# Fitting an antibody to an acidic, tryptophan-rich surface

This site mixes carboxylates, which are costly to remove from water, with tryptophan rings, which offer broad surfaces for packing. A binder must cover the rings without leaving the neighboring charges buried and unpaired. The target is a DUF2716 domain-containing protein from Ohtaekwangia, possibly just one domain of it, and the binder is an antibody Fv.

Target sequence: MKIWTALTESECNEVWEKLHQHFSFPRIHTDKPLHKFSIRHIWGDENYIHDLERKALDILISITAPGEKVLALDWEHTCYRVDLRHHKENPKAENIFHIPFIPDGDYYIYLTEDFENVWFGHPWEETITVIGEKLMAATFNNLPEAFKE

Starting design: VH: DVQLQESGPSLVKPSQTLSLTCSVTGDSKIIDVLSWIRKFPGNRLEYMGYVNYSGNANYNPSLKSRISITRDTSKNQYYLDLNSVTTEDTATYYCANANLDYWGQGTLVTVSA VL: DIVLTQSPATLSVTPGNSVSLSCRASQSVLTSVHWYQQKSHESPRLLIKAASNRLSGIPSRFSGSGSGTDFTLSINSVETEDFGMYFCQQFQRGLITFGGGTKLEIK

In silico complex, binder last:
């Protein structure tokens, strides 16, 4: 059983085309509810970074059904389908994500297959935008310390 | 695909302003942020800063008093101005997209009396 | 501010031998270190993302490892086309920081 499955070139092109159509990537415009969180203040603070990474995983898991995979995207690089619940349950050392939750100079995006819930990292704005009613509710119910005012 | 190309003078005198242009051709909507990077004769790279699609810029603190990065949306051109240059600003100057996946070919600028 | 320190500054190697290049961050960057190659008369080229993720089209003799503050780029059985500069890079506060570089040259 693969936890992380790389998208084929064809799948990747289709996903990015749909993303552009739904959200006008990379500038993100949508009629869906959204909230944009600044992360300018987190760099060099491992407590903020570790808290954000752990809570992002839990938040994204909380909006999925058991066995549901999400899309994990890296602009112009390898993208994946991932079973985040199974990833968390696998305690192997260095539980390293192929796609980070925090934008470290690249656009990193997690989203549900129906394009209704999006976790969007914008490295140049230094923001994480959460899009979609379920994802927003989940985020505020388990708010990362970095997202607090 | 997108292509980036730097242009400007190859020789600038000390105390003058170094002014470079990055011209973007091809799929310019890939360019969300345009960055300037330079490589010194000792092969050290320095990230200088960027300008985003809204015209807002962010600069390396070591250059902040001397640098301006701007864009002209109608021309798909991006500009670097570096004021009060010295011989230590002699370098090859590059523009690059946000992810640093597409780089221009670079232009050597020599600062010499 | 995060400083990346690369060592050695110059590495002389006979083709066929293996080498390791070091990058140390002044504070933890988790796995957010990227490796670039710049050959003579070329623009920099991204090799490795996020410490260990080799990009498509990069030869398998290149590999990366590390997390936190200590990162390594390894080249198994160096080939003549590998000579040039190698840079590590990280992202900080909307700006990219490069290491000082390691020059890989023929012995």
């Amino acid at each position: 059983m693969k936890i992380w499955t790389a998208l084929t070139e064809s799948e990747c092109n289709e996903v990015w085309e749909k993303l552009h159509q739904h959200f006008s990537f990379p500038r993100i415009h949508t009629d869906k509810p959204l909230h944009k969180f600044s992360i300018r203040h987190i760099w060099g603070d491992e407590n903020y970074i570790h808290d954000l990474e752990r809570k992002a995983l839990d938040i994204l898991i909380s909006i999925t059904a058991p066995g549901e995979k999400v899309l994990a995207l890296d602009w112009e690089h390898t993208c994946y389908r991932v079973d985040l619940r199974h990833h968390k349950e696998n305690p192997k050392a260095e539980n390293i994500f192929h796609i980070p939750f925090i934008p470290d100079g690249d656009y990193y995006i997690y989203l549900t297959e129906d394009f209704e819930n999006v976790w969007f990292g914008h490295p140049w704005e230094e923001t994480i935008t959460v899009i979609g009613e379920k994802l927003m509710a989940a985020t505020f119910n388990n708010l990362p310390e970095a997202f607090k005012e | 695909d997108v292509q980036l190309q730097e242009s400007g003078p190859s020789l600038v005198k000390p105390s003058q302003t170094l002014s470079l242009t990055c011209s973007v051709t091809g799929d310019s909507k890939i360019i969300d942020v345009l960055s300037w990077i330079r490589k010194f004769p000792g092969n050290r790279l320095e990230y200088m800063g960027y300008v985003n699609y809204s015209g807002n810029a962010n600069y390396n603190p070591s250059l902040k008093s001397r640098i301006s990065i701007t864009r002209d949306t109608s021309k798909n051109q991006y500009y670097l101005d570096l004021n009060s240059v010295t011989t230590e600003d002699t370098a090859t100057y590059y523009c690059a997209n946000a992810n640093l996946d597409y780089w221009g070919q670079g232009t050597l600028v020599t600062v010499s009396a | 501010d995060i400083v990346l320190t690369q060592s050695p500054a110059t590495l002389s190697v006979t083709p066929g031998n293996s080498v390791s290049l070091s990058c140390r961050a002044s504070q933890s960057v988790l796995t957010s270190v990227h490796w670039y190659q710049q050959k003579s008369h070329e623009s920099p080229r991204l090799l490795i993302k996020a410490a260990s993720n080799r990009l498509s089209g990069i030869p398998s003799r290149f590999s990366g490892s590390g997390s936190g503050t200590d990162f390594t780029l390894s080249i198994n059985s160096v080939e003549t086309e590998d000579f040039g500069m190698y840079f590590c890079q990280q992202f900080q506060r909307g700006l990219i920081t490069f290491g000082g570089g390691t020059k890989l040259e023929i012995k």

All structures and binding effects here are computed, and none has been measured in an experiment. HC and LC mark the binder's heavy and light chains, and numbering runs sequentially along each chain rather than following an antibody scheme. Each variant is made from the running best and compared with it.

## The CDR-L1 edge and other loop contacts

Problem 1. HC Y53 in CDR-H2 rests against target R27, LC L30 in CDR-L1 against target I49, and LC F91 in CDR-L3 against target G105, P123 and W124. What follows from combining HC Y53→I, LC L30→Y and LC F91→L?

Solution. The variant scores below the start, which remains the running best. Its placement is too uncertain to read contacts. Losing the phenylalanine ring may cost packing, but no replacement is isolated.

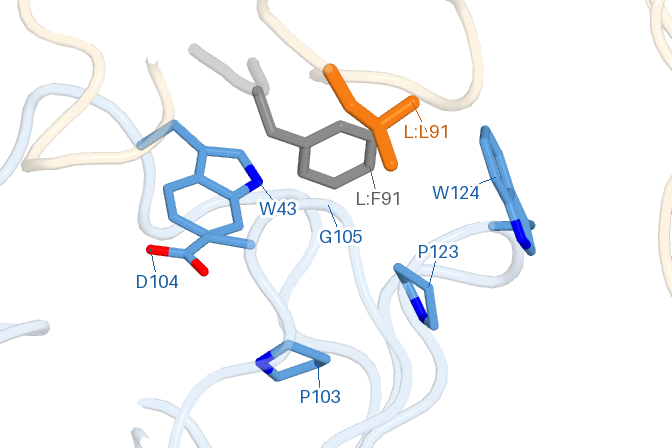
LC F91→L is shown near target G105, P123 and W124, with the old side chain gray, the new one orange and target residues blue. The close-ups each come from a single predicted structure, whose polar contacts are dashed; the description keeps to bonds found in a majority of the models.

Problem 2. LC L30 lies against target I49. What happens when LC L30→G alone removes that side chain?

Solution. The replacement is predicted to boost binding greatly and is carried forward. Glycine only grazes target I49, and the binder shifts. HC N99 gains a hydrogen bond to the target W75 backbone, LC I2 meets target W43, and HC D101 leaves the like charge of target E76 to lie against target H77. Some contacts go, including the HC Y50 hydrogen bond to the target W124 backbone. A smaller, more flexible residue probably allows a better overall fit.

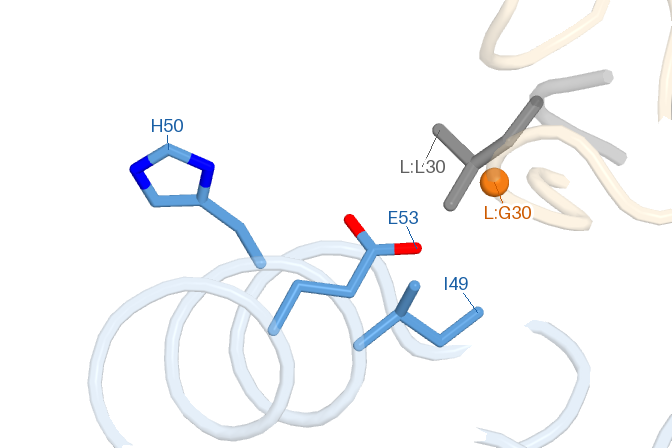
LC L30→G is shown beside target I49, H50 and E53.

## The heavy chain around target W75 and W124

Problem 3. HC Y53 touches target R27, while HC N99 in CDR-H3 hydrogen-bonds to the target W75 backbone. How do HC Y53→N and HC N99→Q fare together?

Solution. The modelled interaction gets much weaker, and the pair is dropped. HC N53 hydrogen-bonds to target R27 and HC Q99 to target D106, but the backbone bond disappears, along with contacts elsewhere to target H77 and W43. The new bonds apparently fail to repay those losses.

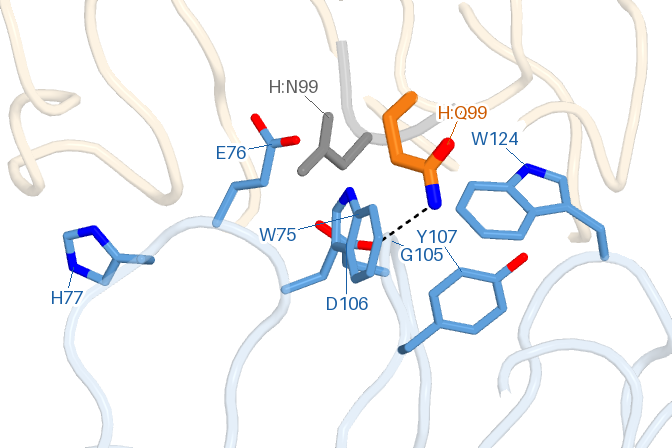
HC N99→Q is shown among target W75, D106 and W124.

Problem 4. HC A98 in CDR-H3 contacts target W124, and LC L55 in CDR-L2 contacts target H77. What does trimming both, with HC A98→G and LC L55→V, do?

Solution. The pair is computed to be favorable and joins the running best. The valine retains its contact, while the glycine hardly reaches target W124. HC I30 gains target E76, and HC N99 switches its hydrogen bond to target D106, although bonds to target H122 and H77 are lost. Less bulk may let the loops settle, with either replacement potentially responsible.

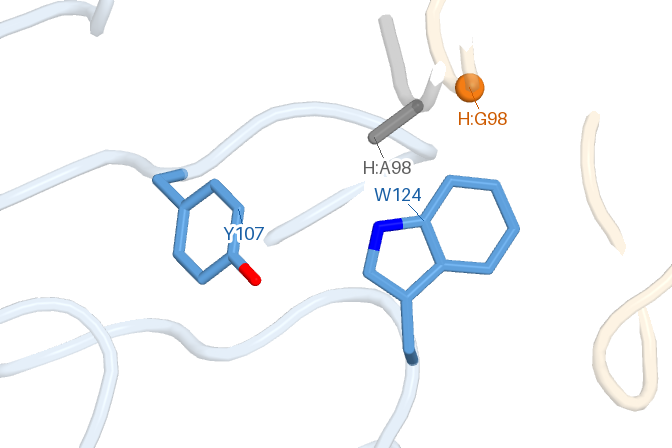
HC A98→G is shown with target Y107 and W124.

Problem 5. HC Y50 in CDR-H2 leans on target W124. What is the effect of HC Y50→R?

Solution. Predicted binding is essentially unchanged, so the running best stands. Arginine also lies against target W124, while LC F91 loses contact with target P123. Arginine's long chain and flat end plausibly substitute for the ring.

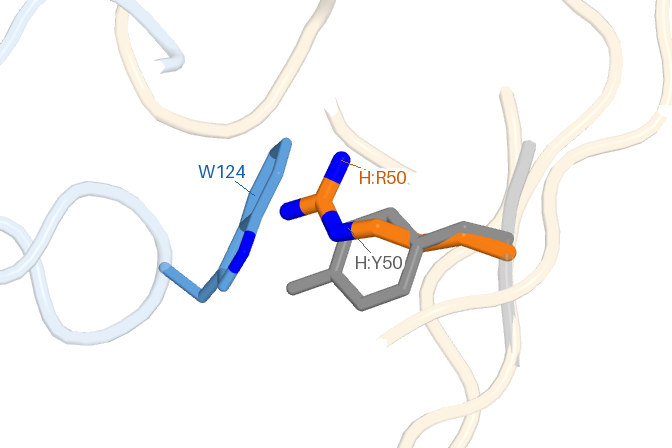
HC Y50→R is shown beside target W124.

Problem 6. In CDR-H1, HC I30 touches target E76, and HC D32 contacts target W75 and hydrogen-bonds to target Y107. How does the design respond to HC I30→L with HC D32→N?

Solution. The pair is strongly disfavored by the calculation and is set aside. No reliable bound arrangement emerges. Both replacements preserve size, so branching or charge may matter here.

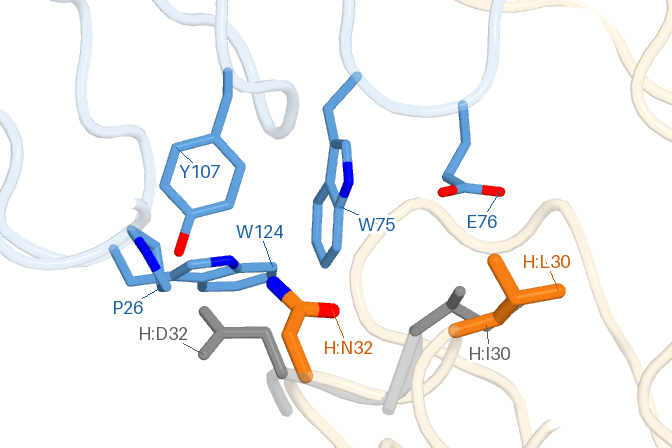
HC I30→L and HC D32→N are overlaid on the earlier design's pose near target W75, E76 and Y107.

## Around target D104 and the rim of the site

Problem 7. HC D101 in CDR-H3 hydrogen-bonds to target H77, LC S32 in CDR-L1 sits against target W43 and D104, and the backbone of LC G94 in CDR-L3 bonds to target E126. What comes of HC D101→V, LC S32→N and LC G94→S?

Solution. This variant scores far below the running best and is discarded. It cannot be placed with confidence. A lost hydrogen bond, crowding or a constrained loop could each contribute.

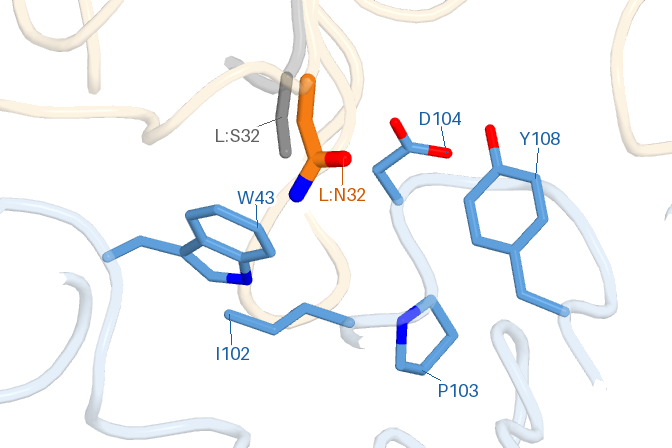
LC S32→N is overlaid on the earlier design's pose near target W43 and D104.

Problem 8. LC F91 nestles among target D104, G105, P123, W124 and E126. How does LC F91→K fare beside these acids and rings?

Solution. It is predicted to diminish binding sharply, so phenylalanine stays. The new contacts are uncertain, but charge pairing apparently cannot replace broad aromatic packing. That reading also fits the leucine in variant 1.

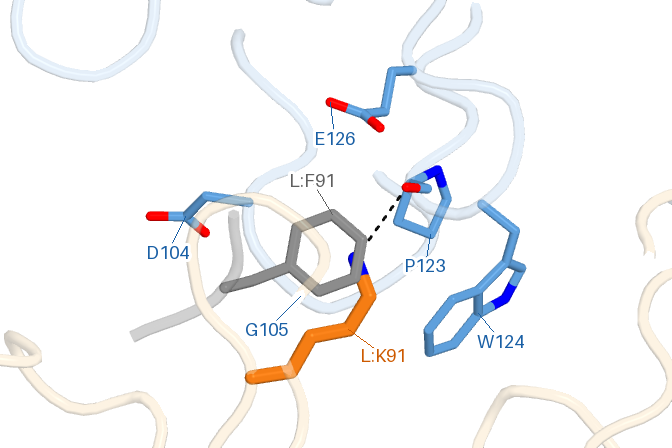
LC F91→K is shown among target D104, W124 and E126.

Problem 9. LC S52 in CDR-L2 has no consistent partner on the target. Does LC S52→T make a difference?

Solution. The variant scores about level with the running best and is not adopted. Threonine merely brushes target I96, probably too lightly to matter.

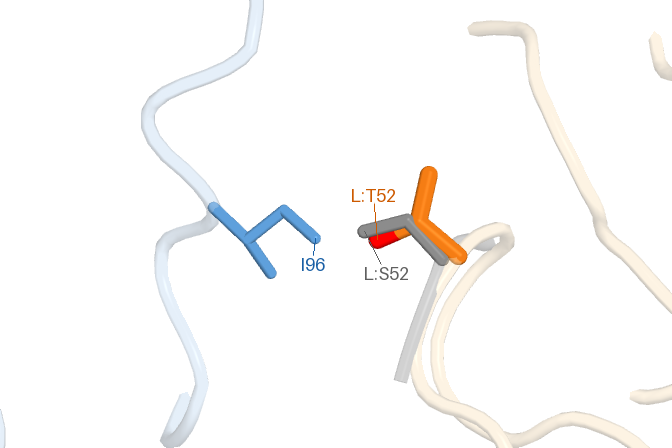
LC S52→T is shown near target I96.

Problem 10. HC Y50 rests on target W124, HC Y102 in CDR-H3 grazes target E76, and LC V29 in CDR-L1 skims target W43 and I49. What results from HC Y50→S, HC Y102→K and LC V29→P?

Solution. The combination is computed to be highly unfavorable and is dropped. All three positions keep their partners. Elsewhere, contacts form with target P26, R27 and Y108, while others with target E76, W43 and H77 vanish. Proline may distort its loop, or serine may cover less tryptophan, but the contacts give no clear explanation.

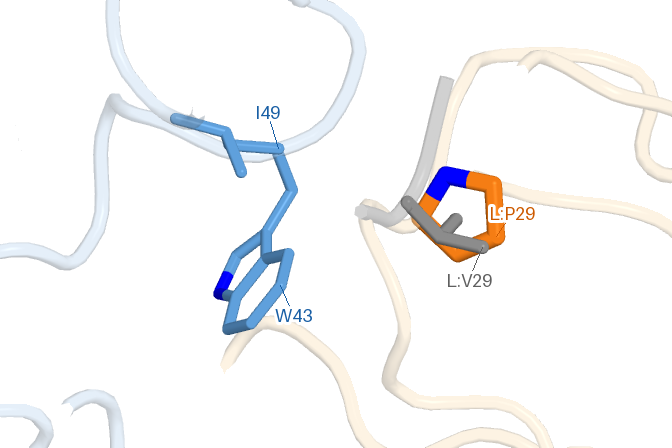
LC V29→P is shown with target W43 and I49.

## CDR-L3 and the flanking polar contacts

Problem 11. LC R93 in CDR-L3 hydrogen-bonds through its backbone to target E126. What does LC R93→G do?

Solution. The modelled interaction holds steady, and the running best is retained. Glycine makes the same bond, which suggests that the side chain contributes little here.

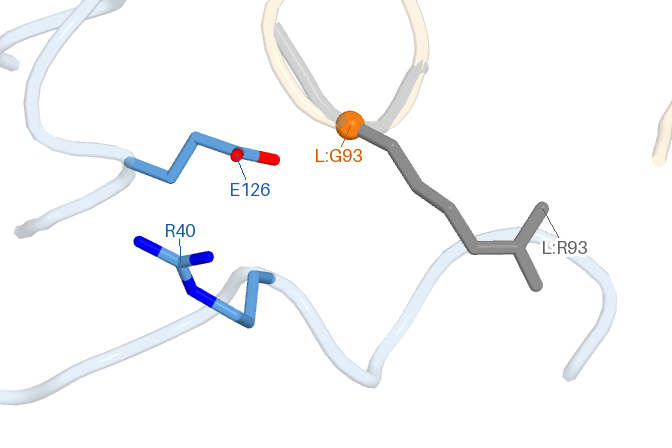
LC R93→G is shown with target R40 and E126.

Problem 12. In CDR-L1, LC T31 just reaches target E53, and LC S32 fits against target W43 and D104. What happens with LC T31→N plus LC S32→N?

Solution. The calculation strongly disfavors the pair, which yields no dependable placement and is not kept. LC S32→N also appears in variant 7, so crowding there is a reasonable suspicion, though neither variant tests it alone.

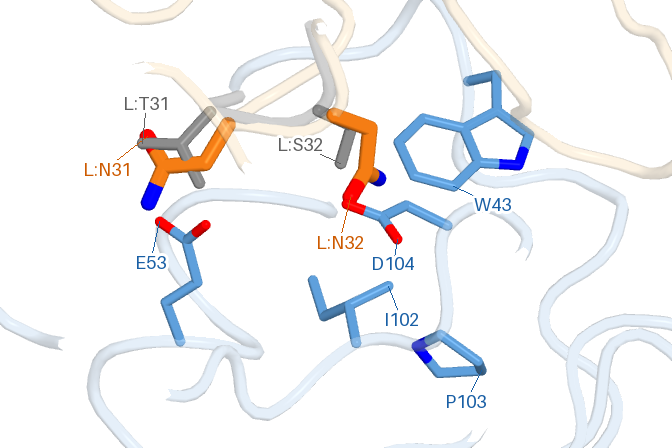
LC T31→N and LC S32→N are overlaid on the earlier design's pose near target W43, E53 and D104.

Problem 13. HC D101 both touches and hydrogen-bonds to target H77. How does HC D101→F compare?

Solution. The modelled interaction becomes far weaker, so aspartate stays. Phenylalanine still lies against the histidine but cannot make the hydrogen bond. The polar pairing seems important, consistent with the valine in variant 7.

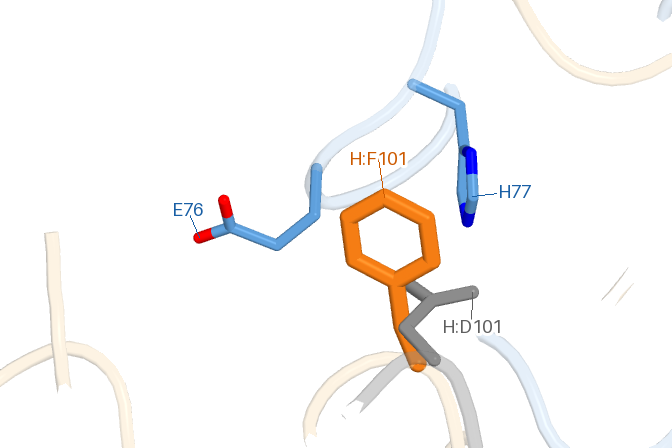
HC D101→F is shown beside target E76 and H77.

Problem 14. HC Y50 contacts target W124, while LC N53 in CDR-L2 hydrogen-bonds to the backbone of target F97 and H98. What follows from HC Y50→T with LC N53→Y?

Solution. The pair is predicted to diminish binding greatly and is left behind. Its bound geometry is unresolved. Tyrosine may disrupt the backbone bonds, or threonine may be too short to cover the tryptophan.

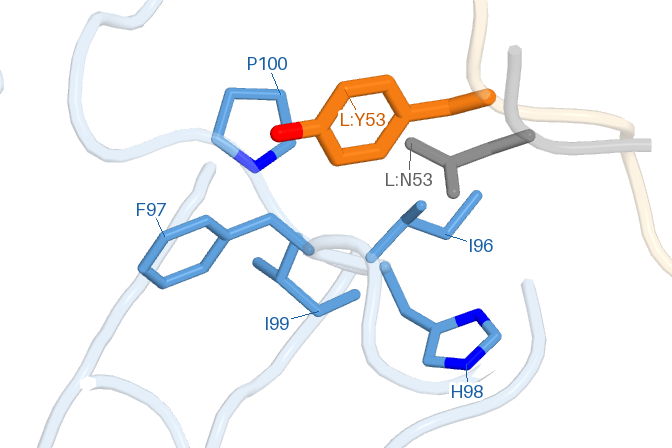
LC N53→Y is shown near target F97, H98 and P100.

Problem 15. LC R93 still holds target E126 through its backbone. What is the effect of LC R93→M?

Solution. Computed binding stays about the same, and arginine remains. The hydrogen bond persists, as it does with glycine, again pointing to the main chain as the useful part.

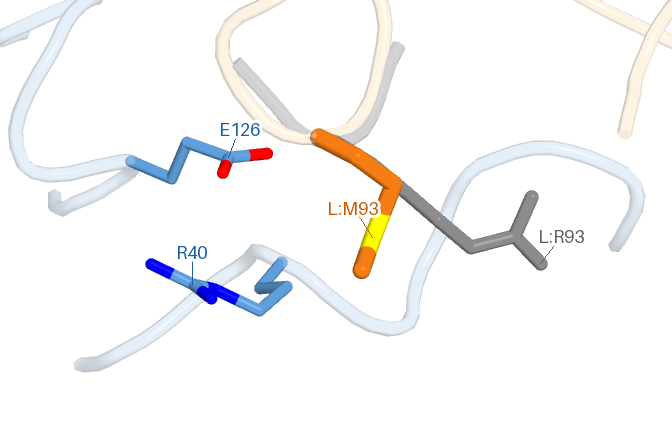
LC R93→M is shown with target R40 and E126.

## CDR-H2 and the target G44 loop

Problem 16. HC Y50 meets target W124, HC Y53 meets target R27, and LC Q27 in CDR-L1 meets target G44. How do HC Y50→R, HC Y53→E and LC Q27→L fare together?

Solution. The variant scores above the running best and replaces it. HC R50 and LC L27 keep their partners, and LC R93 gains a hydrogen bond to the target W43 backbone. HC E53 has no lasting target contact, so there is no salt bridge to credit. Since HC Y50→R alone is neutral, the gain probably involves the other replacements or their combination with it.

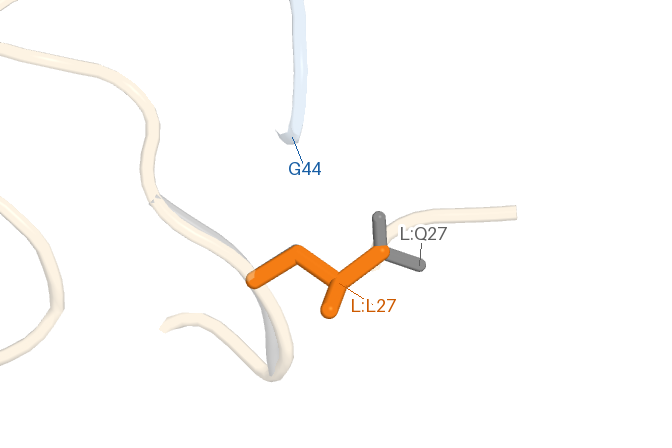
LC Q27→L is shown beside target G44.

## The whole interface

Variant 16 is the overall best and scores far above the start, with a confidently predicted interface. It carries HC Y50→R, HC Y53→E, HC A98→G, LC Q27→L, LC L30→G and LC L55→V.

Final design: VH: DVQLQESGPSLVKPSQTLSLTCSVTGDSKIIDVLSWIRKFPGNRLEYMGRVNESGNANYNPSLKSRISITRDTSKNQYYLDLNSVTTEDTATYYCANGNLDYWGQGTLVTVSA VL: DIVLTQSPATLSVTPGNSVSLSCRASLSVGTSVHWYQQKSHESPRLLIKAASNRVSGIPSRFSGSGSGTDFTLSINSVETEDFGMYFCQQFQRGLITFGGGTKLEIK

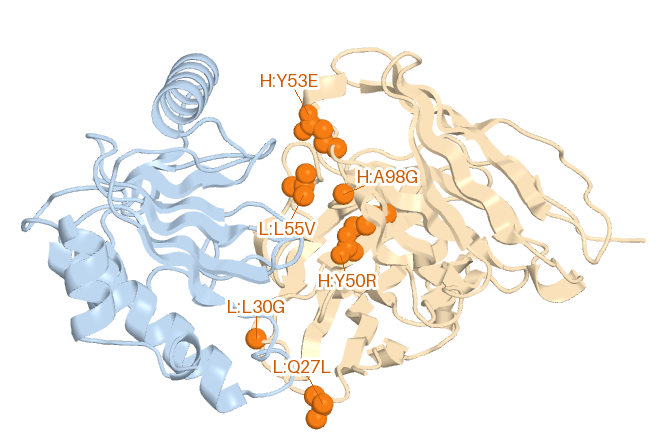
The final complex is shown with the target pale blue, the binder pale orange and side chains that differ from the start as orange spheres.

The predictions favor an aromatic ring at LC 91 against target G105 and W124, and a hydrogen-bonding aspartate at HC 101 facing target H77. They also favor glycine over leucine at LC 30, where making room appears to improve the fit. Single replacements support all three preferences.

The modelled interface gives the target's acids polar partners. LC K49 forms salt bridges with target D74 and D106, LC S32 and LC H34 hydrogen-bond to target D104, and the CDR-L3 backbone bonds to target E126.

Combined replacements suggest, less firmly, keeping a small serine at LC 32, asparagines at LC 53 and HC 99, and the HC I30 and HC D32 pair. At HC 50, either tyrosine or arginine covers target W124, whereas short side chains appear only in disfavored variants. LC 52 and LC 93 tolerate the changes tried. Above all, the predictions argue against trading aromatic packing for a positive charge merely because acids are near, or replacing a compact hydrogen-bonding side chain with hydrophobic bulk.